# A nanobody against a DDE-1 domain-containing protein

A tyrosine on one helix of the target, a DDE-1 domain-containing protein, offers a ring to pack against and a hydroxyl for hydrogen bonding. Around it lie several lysines, more tyrosines and a polar loop. Our binder is a nanobody, and all structures and binding effects here are computed rather than measured.

Target: MVDTAEITFDAYTMCSFVPTLGSSRAIPLLLIGYRQGHDPTLVWLVPKNGISPSGLTEDPYYAKVLRDPHSYFTKKLNKYIEETGSTKRGIEMLIDCHQNHLAFTEFAHMNEVPFKHPIEVELIGAS

Starting nanobody: EVQLVESGGGLVQPGGSLRLSCAASGGTLSLFAVGWFRQAPGKEREFVAAIDQIIGYTAYADSVKGRFTISADNSKNTAYLQMNSLKPEDTAVYYCAKIYLGEAIDWGQGTLVTVSS

Structure prediction before any mutation:
């Protein structure tokens, strides 16, 4: 469990897996945090090595996302940041280009993070 | 809005091979998932294969698995469908499309594949 007392963002979005489209049932996967001048922060709400897709999806694409969310999101984010030349726009592109079983909250500024006990916090693209 | 143009269709004997091309313009192919679909006479359009290069994902319909291979060449901004061991039931108009939000969009105009003796 990672202490969240010192995590702040200029903007963030939370991504959840929605097993049934149109349902309010959602499994939070991660929060992606943006701070100007910094690489994205990934706040994992599930283990980075994934969760079982059994009972959640029969779609092999989303099974891959659930089994290895770290690879999915880091590869997507790194590619979009590289393409746009901007961390903020790369995150916006990820939100815009995702599959519809991945639901993102509004990418907006918040004074406090919406979680108390993340599983793991990670900075990506630290170069 | 990306524009996709299919090519490489034709007449081929059963057991033969063809490679279809899907050339992209107005967008960078490697940034989105691309799918191949086909429509046989009197049937609904069906999924054939898909690729998401960013995460290294490929998928195939059961009817083509082991015979068809989807790939891409980013230097040519083109996706390919290598079709081997072709059967008469593979006869269809083949389309490529961008896969966005779980839907196929920005369809090409299609290329006809006829597998016949």
């Amino acid at each position: 469990m990672v202490d969240t007392a010192e995590i702040t963002f200029d903007a963030y979005t939370m991504c959840s897996f929605v097993p049934t489209l149109g349902s309010s049932r959602a499994i939070p996967l991660l929060l992606i945090g943006y701070r100007q001048g910094h690489d994205p922060t990934l706040v994992w709400l599930v283990p980075k090595n994934g969760i079982s897709p059994s009972g959640l999806t029969e779609d092999p694409y989303y099974a891959k996302v659930l089994r290895d969310p770290h690879s999915y999101f880091t590869k997507k984010l790194n590619k979009y940041i590289e393409e746009t030349g901007s961390t903020k726009r790369g995150i916006e592109m990820l939100i815009d280009c995702h599959q519809n079983h991945l639901a993102f909250t509004e990418f907006a500024h918040m004074n406090e993070v919406p979680f108390k006990h993340p599983i793991e916090v990670e900075l990506i693209g630290a170069s | 809005e990306v524009q996709l143009v299919e090519s490489g269709g034709g007449l081929v004997q059963p057991g033969g091979s063809l490679r279809l091309s899907c050339a992209a313009s107005g967008g960078t192919l490697s940034l989105f998932a691309v799918g191949w679909f086909r429509q046989a006479p009197g049937k609904e359009r069906e999924f054939v294969a898909a690729i998401d290069q960013i995460i290294g994902y490929t998928a195939y319909a059961d009817s083509v698995k082991g015979r068809f291979t989807i790939s891409a060449d980013n230097s040519k901004n083109t996706a390919y469908l290598q079709m081997n061991s072709l059967k008469p039931e593979d006869t269809a108009v083949y389309y490529c499309a961008k896969i966005y939000l779980g839907e196929a969009i920005d369809w090409g105009q299609g290329t006809l594949v006829t597998v016949s003796s």

Numbering is sequential along each chain, with no antibody scheme. At the start, the nanobody's CDR2 meets that tyrosine, target Y61, CDR1 lies against target K79, Y80 and E83, and CDR3 reaches target residues 96 to 100. Substitutions are always in the nanobody, and each trial builds on the best design so far.

Trial 1. L31H, D52T, Y57M and L101M replace residues touching, respectively, target K79, Y80 and E83; Y61 and K76; P60, Y61 and K64; and H98 and N100. The set likely disfavors complex formation. No reliable pose emerges. Losing the salt bridge from binder D52 to target K76 may matter, but the four effects cannot be separated.

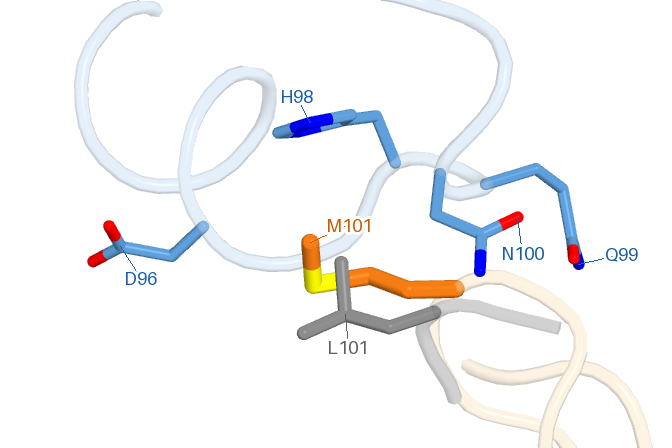
L101M overlaid on the earlier pose near target H98 and N100, with the old side chain gray, the new one orange and target residues blue. The close-ups each come from a single predicted structure, whose polar contacts are dashed; some don't hold up in repeat predictions, and the text doesn't count them.

Trial 2. Y100N, L101Q and I105T all fall in CDR3, where the tyrosine touches target D96 and C97, the leucine target H98 and N100, and the isoleucine nothing steadily. With these in place, predicted binding is far stronger, and all three are carried forward. Binder N100 hydrogen-bonds to the target's C97 backbone, Q101 rests on target Q99, and T105 makes no lasting contact. Binder F47 and I99 also pick up target P60 and Y61. Amides may suit this loop's exposed backbone, though no single substitution can be credited.

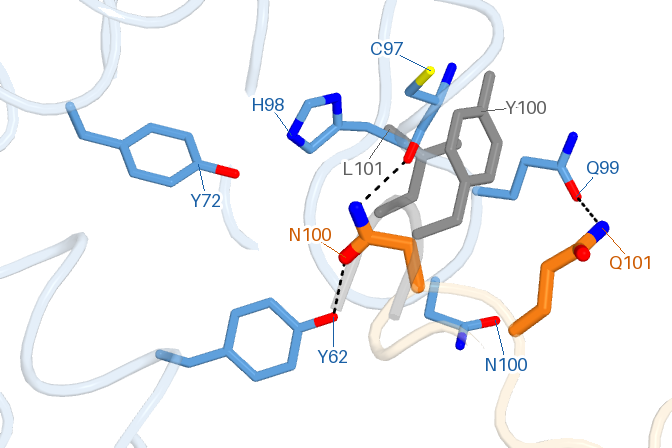
Y100N and L101Q near target C97, H98 and Q99, with the old binder overlaid on the new pose.

Trial 3. A33W and D52E alter two neighbors of target Y61, and Q101S alters the contact with target Q99. The variant's engagement with the target likely fades sharply. The pose shifts and W33 reaches target Q99, while S101 bonds to the target's H98 backbone. E52 keeps the salt bridge but loses Y61, so charge alone may not suffice there.

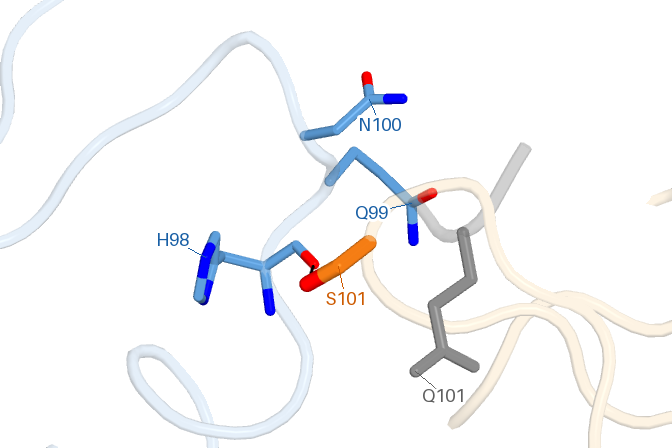
Q101S beside target H98, Q99 and N100.

Trial 4. A33M lengthens a side chain that touches only target Y61. Taken alone, this variant is predicted to bind more tightly than the best design so far, and it is kept. Methionine adds target Q99, and the pose shifts so that binder L31 packs against Y80 and I55 against Y61. The repositioning may matter as much as the added reach.

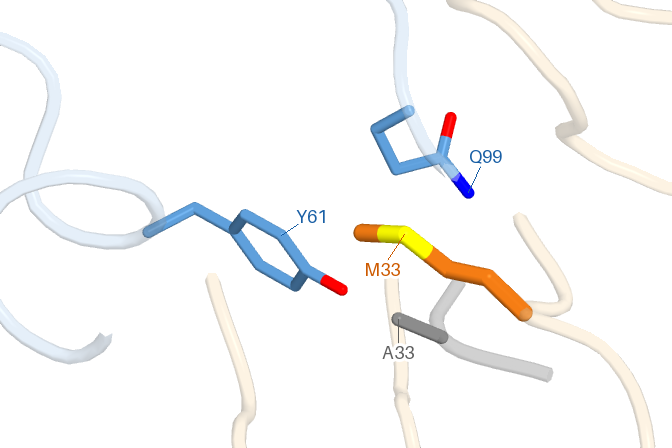
A33M with target Y61 and Q99.

Trial 5. I54V shortens a residue lying across target K75, K76, K79 and Y80; I55F enlarges one among Y61, K64, Y72 and K76; Q101L changes one against H98. Together they likely disfavor complex formation strongly. The model cannot place the binder with confidence, leaving no contacts to explain why.

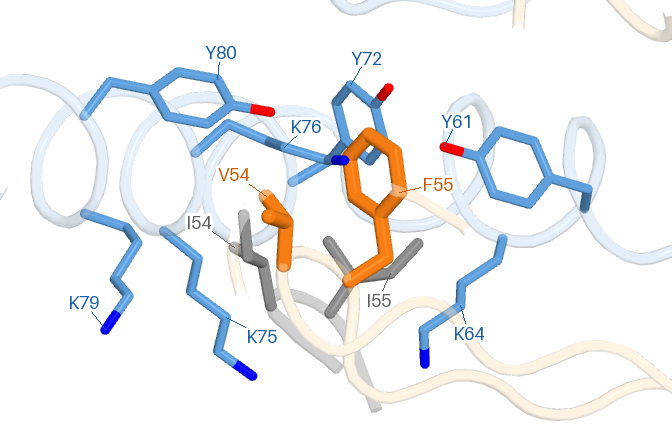
I55F and I54V overlaid on the earlier pose near target Y72, K76 and Y80.

Trial 6. I55F returns to the same pocket, with S30N at a residue grazing target K79 and Y57H at the ring covering target P60, Y61 and K64. Predicted binding is much weaker, and the pose is uncertain. Reshaping two nearby CDR2 contacts at once may spoil the fit around Y61.

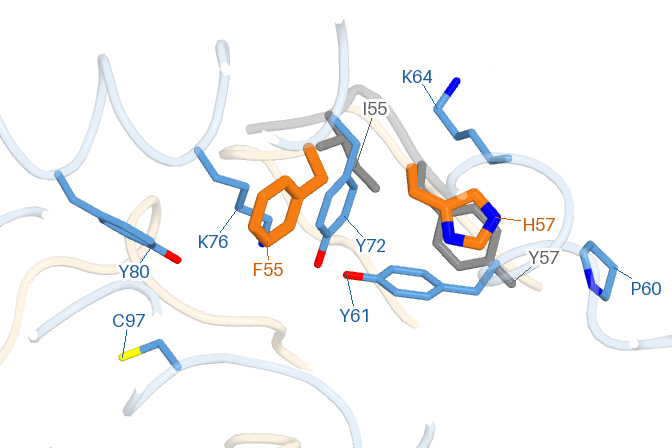
I55F and Y57H overlaid on the earlier pose near target P60, Y61 and K64.

Trial 7. L31F enlarges the leucine now against target K79, Y80, E83 and M93. I54K and Y57E add charges at the contacts around target K76 and K64, respectively. Engagement likely falls steeply, with no dependable pose. A lysine facing three target lysines is a plausible culprit, though it is not tested alone.

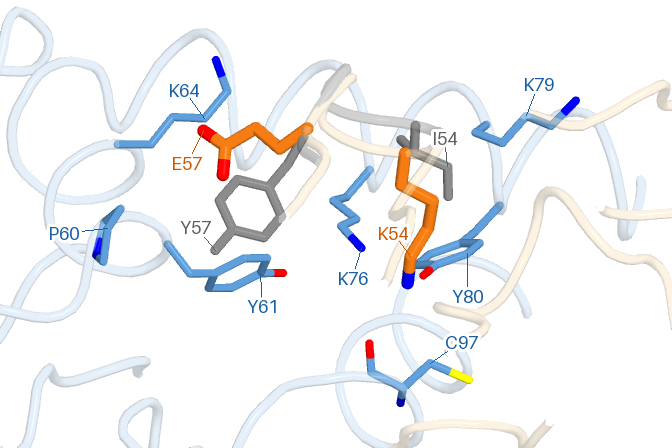
I54K and Y57E overlaid on the earlier pose near target K64, K76 and K79.

Trial 8. D52W and I55F put rings at two contacts with target Y61 and K76. N100D and G102E add acids where the binder hydrogen-bonds to target D96, H98 and Q99. This variant is expected to bind far less tightly, and no convincing complex forms in the model. It gives up the salt bridge and brings negative charge near target D96, either of which could hurt.

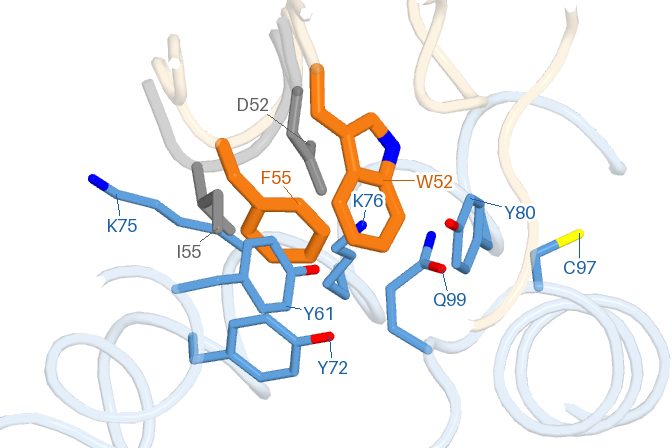
I55F and D52W overlaid on the earlier pose near target Y61, Y72 and K76.

Trial 9. D52R reverses the charge of the residue that hydrogen-bonds to target Y61 and pairs with K76. It likely disfavors complex formation heavily, leaving the pose unresolved. This single change suggests that the position needs a short acid, as arginine is both bulkier and repelled by lysine.

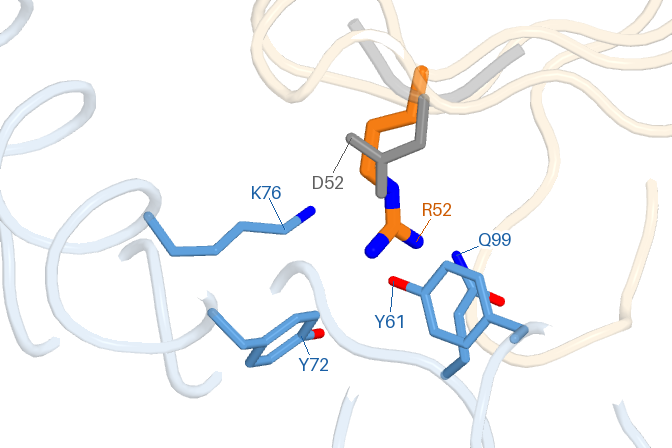
D52R overlaid on the earlier pose near target Y61 and K76.

Trial 10. I55F alone replaces the isoleucine among target Y61, K64, Y72 and K76. With it in place, predicted binding is weaker. The ring gains target V65 but loses K76, while binder M33 leaves target Q99 and CDR3 drops two hydrogen bonds. With these neighbors, the ring seems to fit at the expense of other contacts.

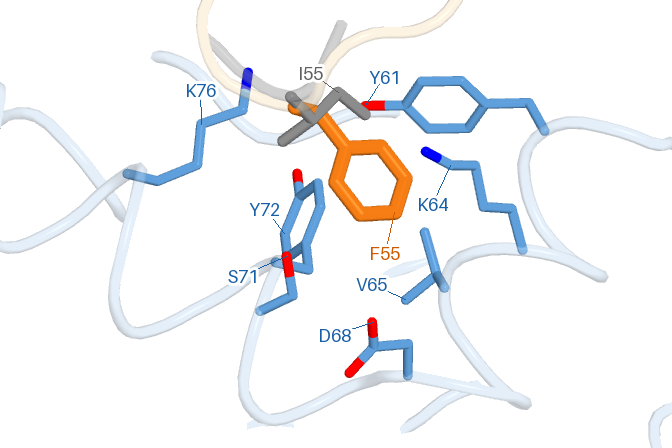
I55F among target Y61, K64, V65 and Y72.

Trial 11. D52A, I55V and Y57R change three residues around target Y61, and G102D replaces a glycine whose backbone bonds to target Q99. Engagement likely fades greatly, and no trustworthy pose appears. The salt bridge is gone again, and arginine near target K64 may compound the loss.

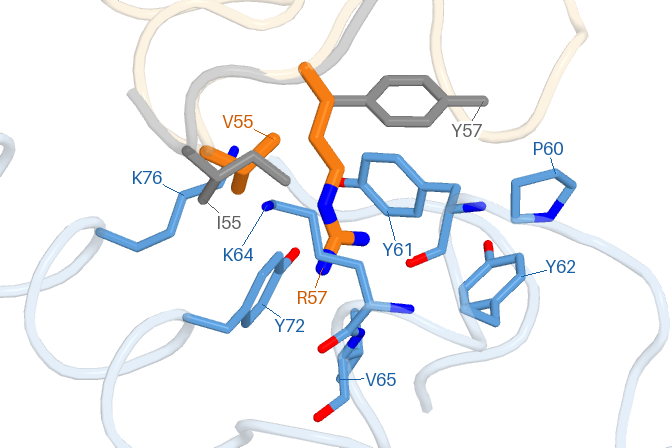
I55V and Y57R overlaid on the earlier pose near target Y61 and K64.

Trial 12. I54V trims one carbon from the residue spanning target K75, K76, K79 and Y80. Taken alone, this variant is predicted to bind less tightly. Valine holds the lysines but misses Y80, and binder Y57 loses target K64. In this pose, the extra carbon probably helps seat CDR2.

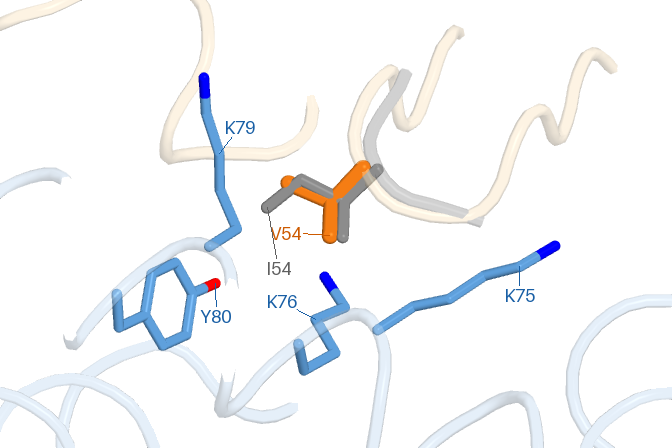
I54V against target K75, K76, K79 and Y80.

Trial 13. Q101L replaces a glutamine that lies on target H98 and bonds to the D96 backbone. It likely leaves complex formation about the same, and glutamine stays. Leucine loses the D96 bond but keeps the packing and its own backbone bonds to target H98 and Q99, so the amide seems dispensable here.

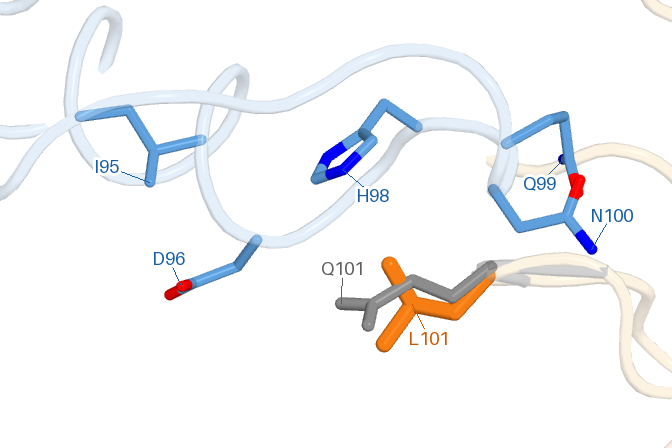
Q101L beside target D96, H98 and Q99.

Trial 14. S30D and L31A alter the contacts around target K79 and Y80, while I55S and Y57I alter those around Y61 and K64. Predicted binding is far weaker, with no settled pose. Removing this much nonpolar surface from two loops probably leaves too little packing.

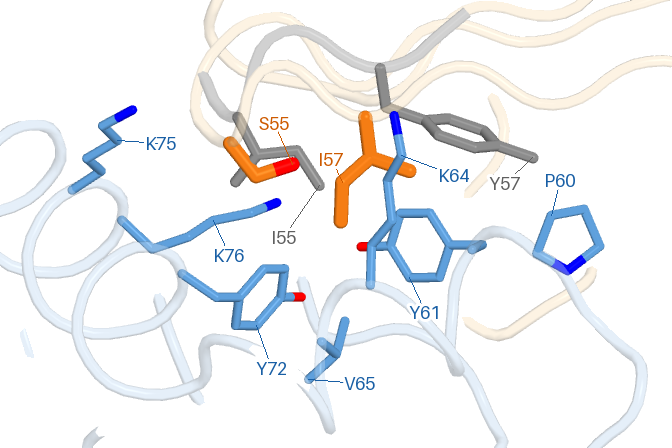
Y57I and I55S overlaid on the earlier pose near target Y61, K64 and Y72.

Trial 15. M33A removes the reach to target Q99, I54V shortens the contact with the lysines and Y80, I55F enlarges the residue beside Y72, and Y57A removes the ring over P60, Y61 and K64. Engagement likely intensifies, and all four are carried forward. In a shifted pose, F55 lies against target K64, V65, S71 and Y72, while A57 only brushes K64. Binder F47 meets target P60 and Y61, and F32 meets C97. Since I54V and I55F each rank lower alone, the smaller residues at 33 and 57 may allow a new fit that suits them, though neither is isolated here.

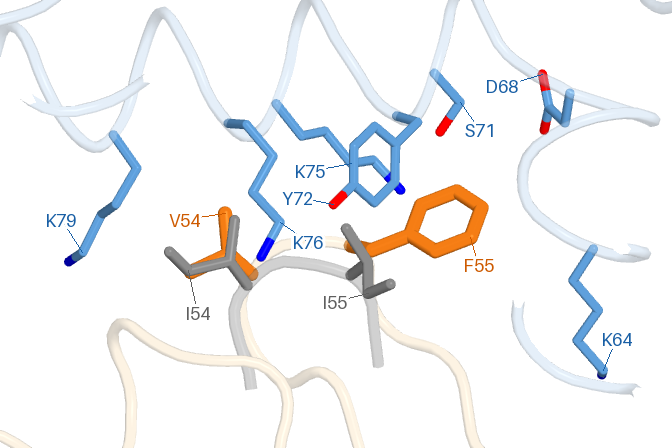
I55F and I54V near target K64, S71, Y72 and K75.

Trial 16. V54G removes the side chain resting on target K75, K76 and K79. This variant is expected to bind much less tightly, and its placement is unreliable. Glycine cannot cover the lysines' nonpolar stems and may also loosen CDR2.

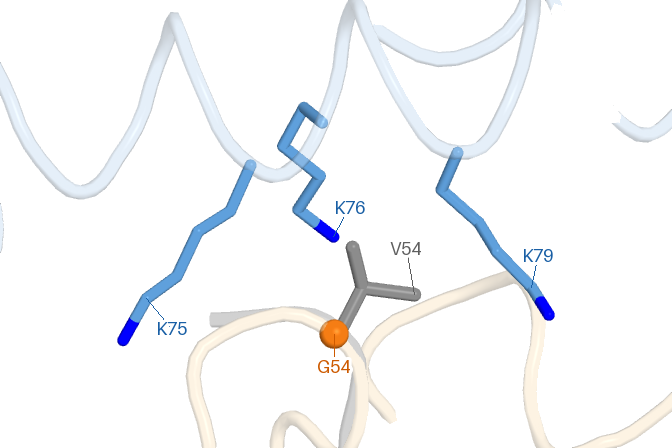
V54G overlaid on the earlier pose near target K75, K76 and K79.

Trial 17. F55W enlarges the ring among target K64, V65, S71 and Y72. It likely disfavors complex formation strongly. Tryptophan adds target Y61 and a hydrogen bond to S71, but binder L31, F32 and V54 lose their packing against Y80, C97 and K75, respectively. The larger ring may lever its neighbors away.

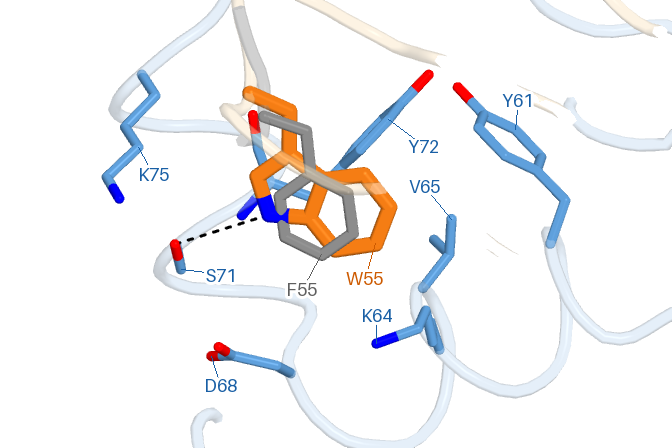
F55W among target Y61, V65, S71 and Y72.

Trial 18. L31M replaces the leucine nestled against target K79, Y80, E83 and M93. With it in place, predicted binding is far weaker, and no clear pose survives. For so conservative a change, that suggests leucine's branched shape matters as well as its hydrophobicity.

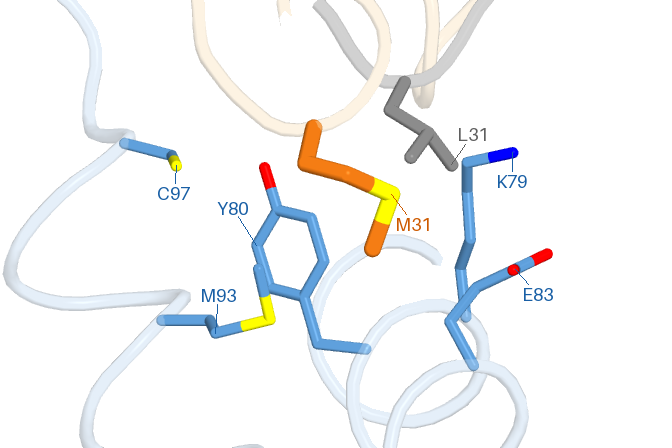
L31M overlaid on the earlier pose near target K79, Y80, E83 and M93.

The best design overall comes from trial 15. It carries I54V, I55F, Y57A, Y100N, L101Q and I105T, has a confidently modelled interface, and is predicted to bind far better than the start.

Final nanobody: EVQLVESGGGLVQPGGSLRLSCAASGGTLSLFAVGWFRQAPGKEREFVAAIDQVFGATAYADSVKGRFTISADNSKNTAYLQMNSLKPEDTAVYYCAKINQGEATDWGQGTLVTVSS

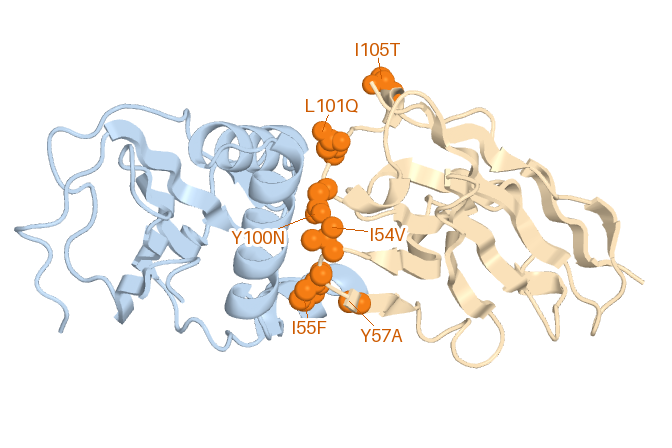
The final complex, with the target pale blue, the binder pale orange and side chains that differ from the start as orange spheres.

The predictions favor a binder that surrounds target Y61. Binder A33, F47, A50, A59 and I99 pack against it, and D52 hydrogen-bonds to it while pairing with target K76. Binder N100 supplies a compact polar group that bonds to target Y61, Y62 and Y72, whereas position 101 appears to accept glutamine or leucine.

Along the helices, they favor leucine at binder position 31, a branched nonpolar residue at 54 across the lysines, and phenylalanine at 55 when it comes with V54, A33 and A57. They argue against arginine at 52, methionine at 31, glycine at 54 and tryptophan at 55, and against any bulk that gains a local contact while displacing the rest of the interface.